The starting design was an antibody Fv modelled against a HicB-like antitoxin domain from the Terrabacteria group, with both of its chains touching the target.

Target sequence: MMKWRVVLEADAETGDWSVWCPELPGCVSAGETEEEALENIREAIALYLEPDPIELKSGAILREVSVG

Starting design: VH: EVQLVQSGAEVKKPGESLRISCKGSGYSFKPEPFEWVRQMPGKGLEWMGDIYPVTGFITYSPSFQGHVTISADKSISTAYLQWSSLKASDTAMYYCARYLVPKNRPFHYWGQGTLVTVSS VL: DIVMTQTPLSLPVTPGEPASISCKSSQSLLNSRKGQRQFTWYLQKPGQSPQLLIYWVSNRASGVPDRFSGSGSGTDFTLKISRVEAEDVGVYYCQNRSIYSKTFGQGTKLEIK

Computed backbone of the complex, before any changes:
């Protein structure tokens, strides 16, 4: 299980929480509480990391590697 | 309630610079991106790019990379679209938009548009 | 970048008749939660900003009548209107919504003939 660092910020006017994963560009979420925001960013990270389709041009090859 | 208000229409000459703005209000989700969309007269919608105002992460469509600058000021919930040197082909309606997904249900808010006319 | 291709580009329809719009993506959208969340339909009525019509392939946005339905997977997506009404006139756009590419189709202009 890989851990991801997230940053939370509370909005003093609304009481809502913004959350984002700095190491995954564009991976953001929010919640009405800190706990909800953490739950939501967990889901956003999982979705972000789902594989995208890859279209290979002629002469290109696809390989998989393990890291870590 | 939730609003995106864009700056007013602009009439410019080729070679001039321009910055237009989009201010968001009436919602609590601040990390979601501001998008810019061009619609040339009589033509379809073209996604130009977006900015995540909290992180500063910016994505440009390849067609607009290097031709415009997207920026934001999260302290006032405002996004900007900027040209350093306008061309007549930049004549278009420009929309800003925000795609918000509270509780797994998306809402897509659009500004009223800013008409930019570039003529000699 | 992902190209979204709509057909037809012009769609004259008699009121009360069905209508169907096709959108094909240049790359397969995975038949997964992530992939389905990347496909959306919009309607731009004359003189208005675009509005969300169908999100995540098949879900109607708030206030959208149930005569509108969306379906599809992979590269092929369809918007259907079971019985066209006069208020449905405008230009319909499909859109891919990946993080790095949010491209629109060319648009389909629906008109009452």
């Amino acid at each position: 299980m890989m851990k991801w660092r997230v940053v939370l910020e509370a909005d003093a006017e609304t009481g809502d929480w913004s959350v984002w994963c700095p190491e995954l560009p564009g991976c953001v979420s929010a919640g009405e509480t800190e706990e909800e925001a953490l739950e939501n960013i967990r889901e956003a990270i999982a979705l972000y990391l789902e594989p995208d389709p890859i279209e290979l041009k002629s002469g290109a090859i696809l390989r998989e590697v393990s890291v870590g | 309630e939730v609003q995106l208000v864009q700056s007013g229409a602009e009439v410019k000459k080729p070679g001039e610079s321009l910055r237009i703005s989009c201010k968001g209000s009436g919602y609590s989700f601040k990390p979601e991106p501001f998008e810019w969309v061009r619609q040339m007269p009589g033509k379809g919608l073209e996604w130009m790019g977006d900015i995540y105002p909290v992180t500063g992460f910016i994505t440009y469509s390849p067609s607009f990379q290097g031709h415009v600058t997207i920026s934001a000021d999260k302290s006032i919930s405002t996004a900007y679209l900027q040209w350093s040197s306008l061309k007549a082909s930049d004549t278009a309606m420009y929309y800003c938009a925000r795609y918000l997904v509270p509780k797994n249900r998306p809402f897509h808010y659009w500004g009223q548009g800013t008409l930019v006319t570039v003529s000699s | 970048d992902i190209v979204m291709t709509q057909t037809p580009l012009s769609l004259p329809v008699t009121p009360g008749e069905p209508a169907s719009i096709s959108c094909k993506s240049s790359q397969s959208l995975l038949n997964s939660r992530k992939g389905q969340r990347q496909f959306t339909w919009y309607l731009q009525k004359p003189g208005q900003s675009p509005q969300l019509l169908i999100y995540w392939v098949s879900n109607r946005a708030s206030g959208v009548p149930d005569r509108f339905s969306g379906s599809g997977s992979g590269t092929d997506f369809t918007l259907k209107i079971s019985r066209v009404e006069a208020e449905d006139v405008g230009v319909y756009y499909c859109q891919n919504r990946s993080i790095y590419s949010k491209t629109f189709g060319q648009g389909t202009k629906l008109e009452i003939k």

Heavy CDR-H1 and CDR-H2 lay across the target's strands, around S18, W20 and V28, and reached the loop at P25 and G26. Light CDR-L1 met the helix carrying target E43 and L47 and the acidic loop after it, while light I99 rested on target Y48. Numbering here is sequential along each chain, without an antibody scheme. Every structure and outcome came from comparing computer predictions, and nothing was measured.

The first mutant combined heavy E32T and T55S, and its predicted affinity decreased relative to the starting design. Heavy E32 had only grazed target V28, while heavy T55 had packed against target W20. Serine lacks threonine's methyl group, which may have weakened that packing, but the mutant had no reliable pose and neither substitution was tried alone.

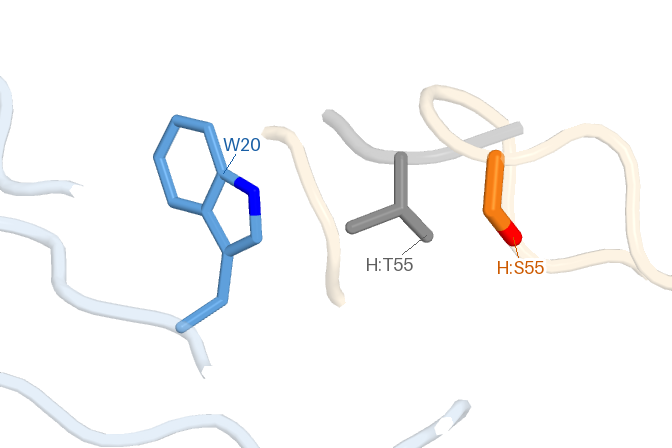
Heavy T55S beside target W20, with the old side chain gray, the new one orange and target residues blue. Here and below, any dashes link polar atoms that lie close in one sampled model; the text counts only contacts that most of the models share.

With light L30R, the modelled association was on par with the starting design. Leucine had lain against target D52 and P53, and arginine kept only the proline contact. Despite the acidic neighborhood, the added positive charge found no salt bridge.

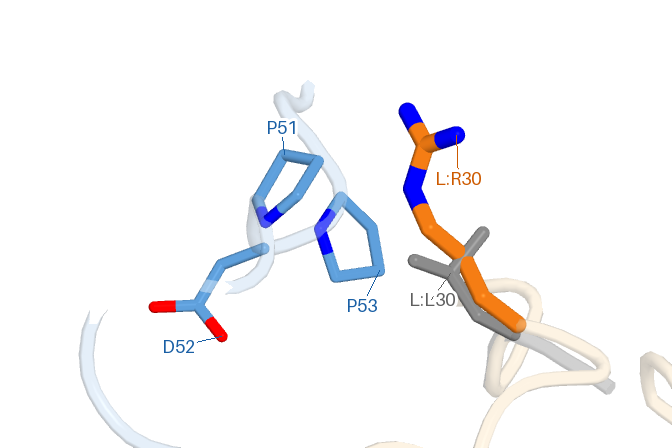
Light L30R with target P51, D52 and P53.

Heavy Y52R together with V54L impaired the predicted engagement. The tyrosine had covered target G26 and V28, and the valine had touched target W20. A charged arginine seems a poor match for that largely nonpolar patch, and leucine branches differently from valine. Without a trustworthy pose, either could have been responsible.

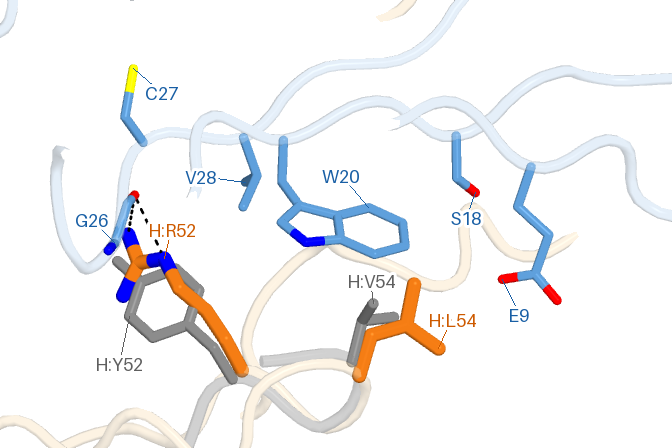
Heavy Y52R and V54L near target W20, G26 and V28.

Introducing heavy T55S with light K34R decreased the computed affinity and left the pose uncertain. Light K34 had packed against target L47 and E50, hydrogen bonded to the backbone of Y48 and E50, and formed a salt bridge with D52. Arginine keeps the charge, but its broad, flat tip may not fit where lysine's compact amine did. Heavy T55S could also account for the loss.

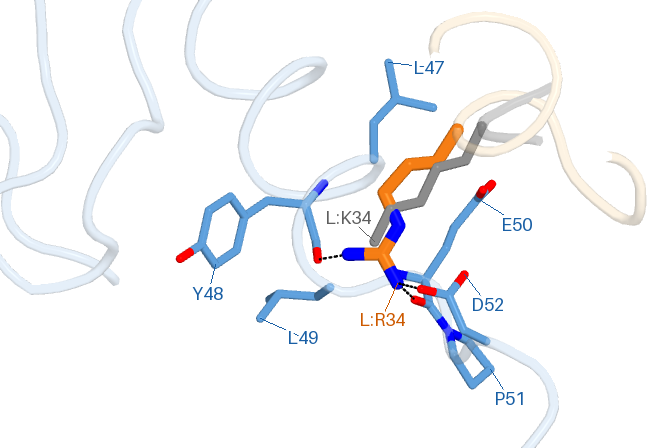
Light K34R with the target stretch from L47 to D52.

By the model's reckoning, the mutant with light Q27W and R33E bound about as well as the starting design. Reversing the charge at light 33 kept the packing on target L47 but replaced a salt bridge to target E50 with a close pair of negative charges. Meanwhile, the tryptophan packed against and hydrogen bonded to target E55, which glutamine had hardly reached. Heavy F29 also gained a backbone hydrogen bond to target D11, and light K34 a contact with target Y48. The gains and the repulsion may have cancelled.

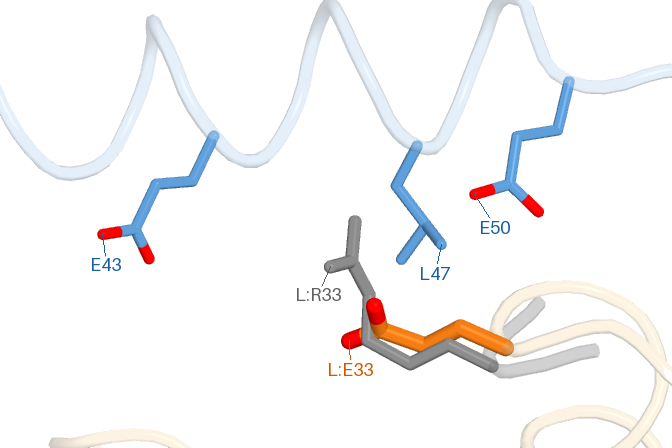
Light R33E with target E43, L47 and E50.

Following heavy N104D and light R37M, predicted affinity fell. Light R37 had formed a salt bridge with target E43 and leaned on L47, while heavy N104 sat at the edge of that same glutamate. Removing a positive charge and adding a negative one there plausibly worked against the acidic helix, though no dependable pose emerged to confirm it.

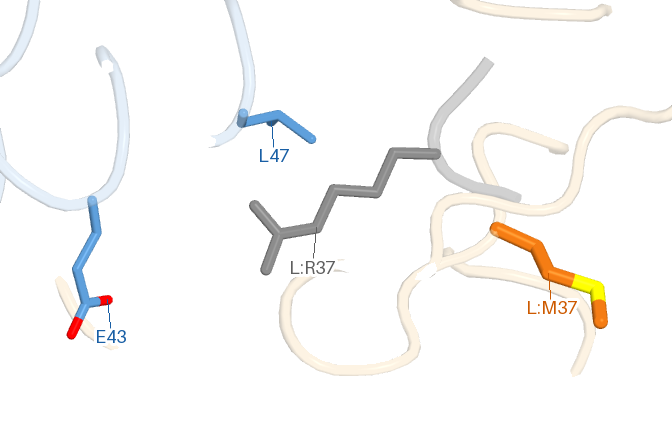
Light R37M with target E43 and L47.

For the mutant carrying heavy P31I and light K34A, association was predicted to be less favorable than for the starting design. Proline had fitted against target S18 and V28, and replacing it could have altered the shape of CDR-H1. Alanine cannot supply any of lysine's side-chain bonds to the acidic loop. The model settled on no clear pose, and the two effects could not be separated.

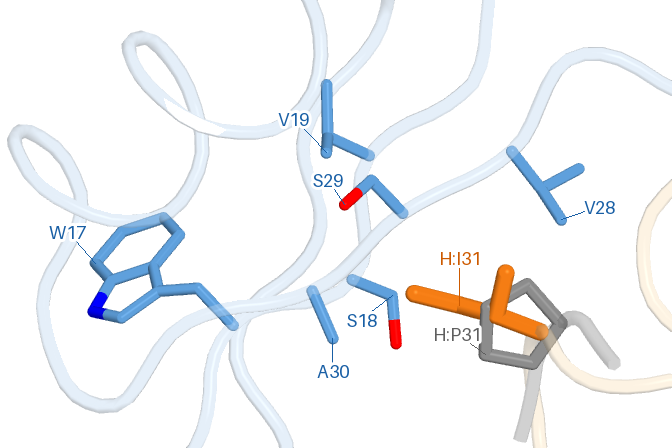
Heavy P31I over the target strands around S18 and V28.

Heavy F29H preserved the modelled engagement. Phenylalanine had touched target A30, whereas histidine lay against target E9 and hydrogen bonded to S18. This looked like an even trade of a nonpolar contact for a polar one.

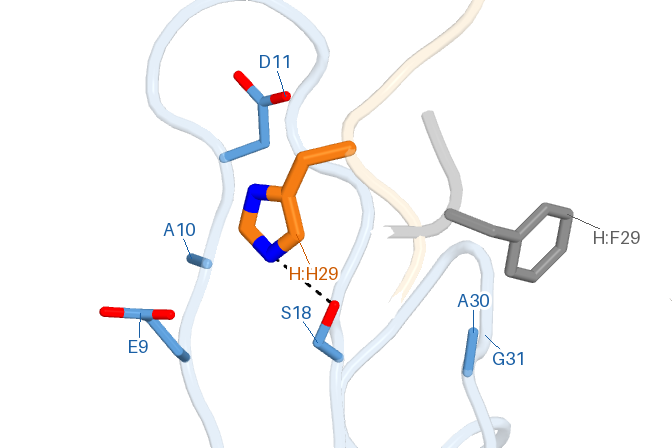
Heavy F29H with target E9, S18 and A30.

Introducing heavy N104R left the predicted affinity about unchanged. Asparagine had only brushed target E43, and arginine could in principle pair with it. The pose was too uncertain to show such a pairing, and the starting design remained the best design so far.

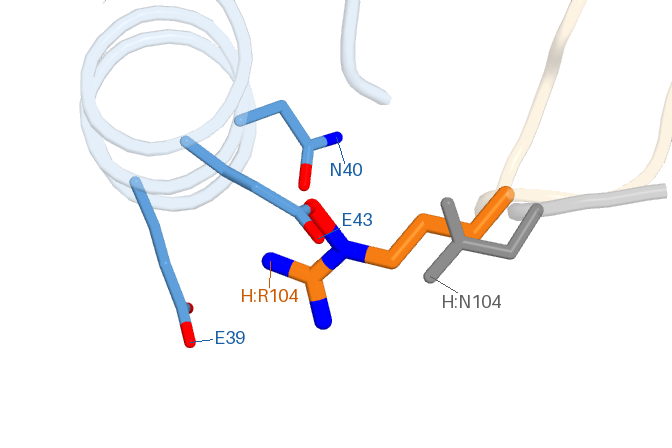
Heavy N104R near target E39, N40 and E43.

The model judged the mutant with heavy T55E and P102F a stronger binder than the starting design. Glutamate kept the contact with target W20, extended it to P25 and hydrogen bonded to the backbone of G26. Its length apparently let it combine packing with a polar bond that threonine had not made. In CDR-H3, proline had no steady contact and phenylalanine only skimmed target E32. The visible gains were mostly at heavy 55, but the credit belonged to the pair, and both were carried forward.

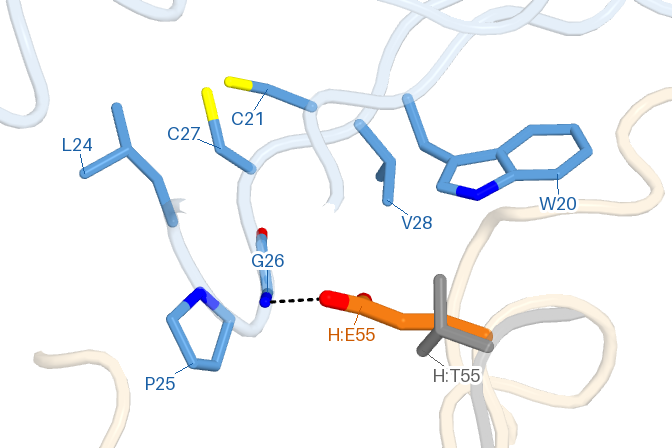
Heavy T55E with target W20, P25 and G26.

Adding heavy E32F increased the predicted affinity over the best design so far. Glutamate had scarcely touched target V28 and S29, while phenylalanine packed across V28, S29 and A30. These small side chains seem to leave room for a flat ring, which also has no charge to bury. Heavy F102 gained packing on target A30 and G31, and light K34 on target L47. Since the substitution came alone, the gain could be assigned to it, and it was kept.

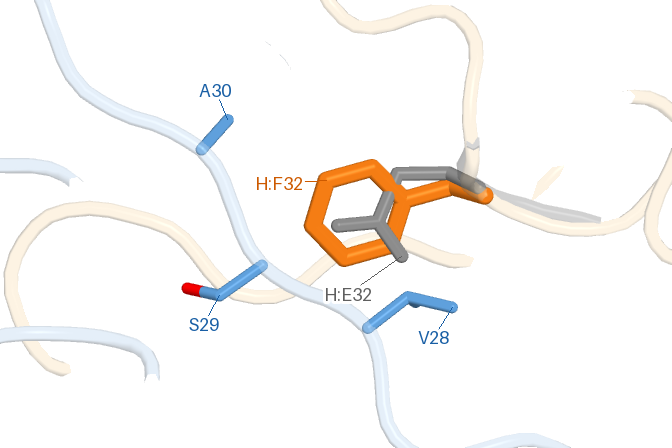
Heavy E32F with target V28, S29 and A30.

With heavy S28N and light R37E, the computed association was less favorable than for the best design so far. Asparagine, like serine, made only glancing contacts around target D11 and T14. Glutamate at light 37 still touched target L47 but lost the salt bridge to E43, the likelier cause of the decline. Contacts from heavy F102 to target E32 and from light L30 to target P51 also disappeared.

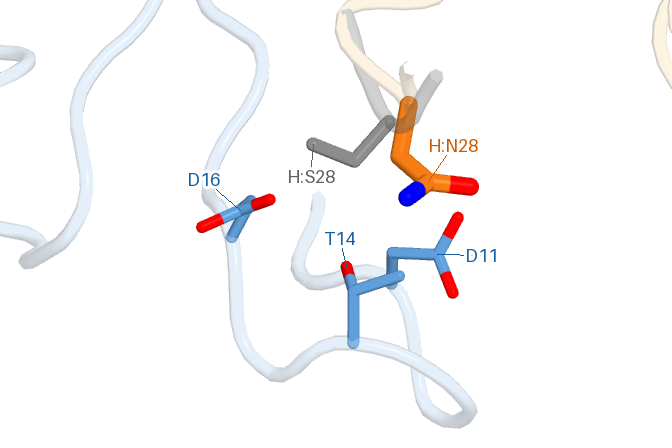
Heavy S28N with target D11, T14 and D16.

When the binder took on light N31S, its predicted engagement held steady. Neither side chain touched the target consistently, and light L30 lost its contact with target P51 at no evident cost. The substitution was not kept.

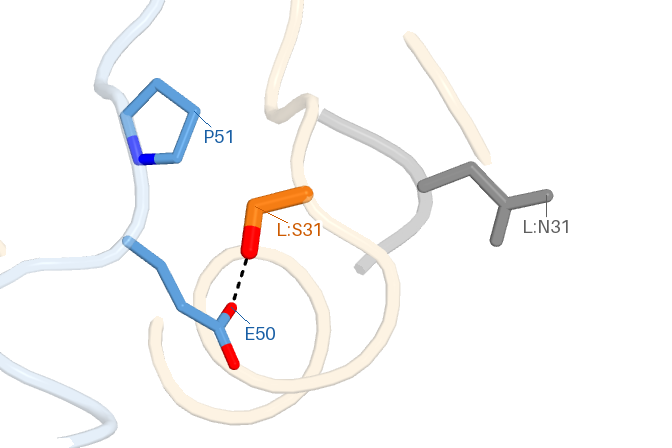
Light N31S near target E50 and P51, with the old binder laid onto the new pose.

Introducing heavy F57T and light K34V sharply decreased the computed affinity. Heavy F57 had covered target P25 and G26, and light K34 had bonded to target Y48, E50 and D52. Threonine offers far less surface than a ring, and valine has neither lysine's reach nor its charge. Weakening both chains' contacts at once may explain the size of the drop, although there was no reliable pose to inspect.

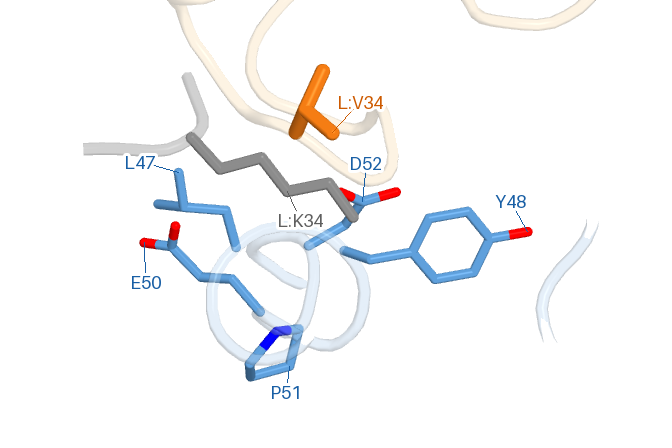
Light K34V with target L47, Y48, E50 and D52.

The mutant with heavy V54I and light L29F came out as a stronger predicted binder than the best design so far. Isoleucine packed on target W20 as valine had, perhaps more fully with its extra carbon, and neither residue at light 29 made steady contact. Elsewhere, heavy F102 lost target E32, light K34 lost target L47, and light S32 lost a hydrogen bond to target E50. The contacts did not explain the improvement, and both substitutions were kept.

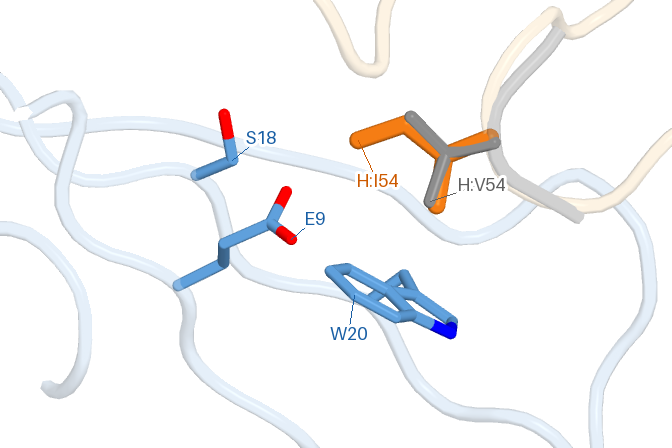
Heavy V54I with target E9, S18 and W20.

That mutant was the best overall, carrying heavy E32F, V54I, T55E and P102F and light L29F. It was predicted to bind far better than the start, with moderate confidence in the modelled interface.

Final design: VH: EVQLVQSGAEVKKPGESLRISCKGSGYSFKPFPFEWVRQMPGKGLEWMGDIYPIEGFITYSPSFQGHVTISADKSISTAYLQWSSLKASDTAMYYCARYLVFKNRPFHYWGQGTLVTVSS VL: DIVMTQTPLSLPVTPGEPASISCKSSQSFLNSRKGQRQFTWYLQKPGQSPQLLIYWVSNRASGVPDRFSGSGSGTDFTLKISRVEAEDVGVYYCQNRSIYSKTFGQGTKLEIK

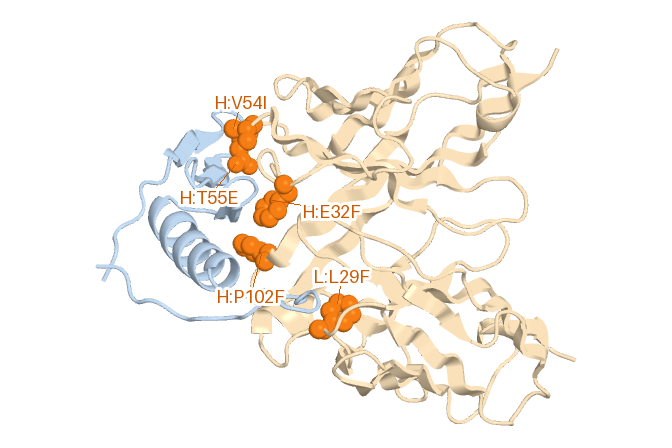
The whole final complex, with the target pale blue, the binder pale orange and side chains that differ from the start as orange spheres.

On the target's strands, the predictions favored broad packing. The clearest case was an aromatic ring at heavy 32 over target V28 and S29, alongside heavy P31 and Y52. Target W20 was well served by a branched nonpolar residue at heavy 54 and a glutamate at heavy 55 long enough to bond to the G26 backbone, with heavy F57 covering target P25. At the edge, heavy S28 and K30 met target D16 and D11.

On the acidic helix and loop, the predictions favored positive charge in particular places: arginine at light 37 for target E43, and lysine at light 34 for target D52 and the nearby backbone. Light L30 and I99 added packing on target P53 and Y48. Every mutant that replaced light K34 or R37, or heavy P31, Y52 or F57, fared worse, as did both with serine at heavy 55. Each carried a second substitution, so these are changes to avoid provisionally. Light 30, 31 and 33 and heavy 29 appeared more forgiving, and extra arginines at light 30 or heavy 104 brought no predicted gain.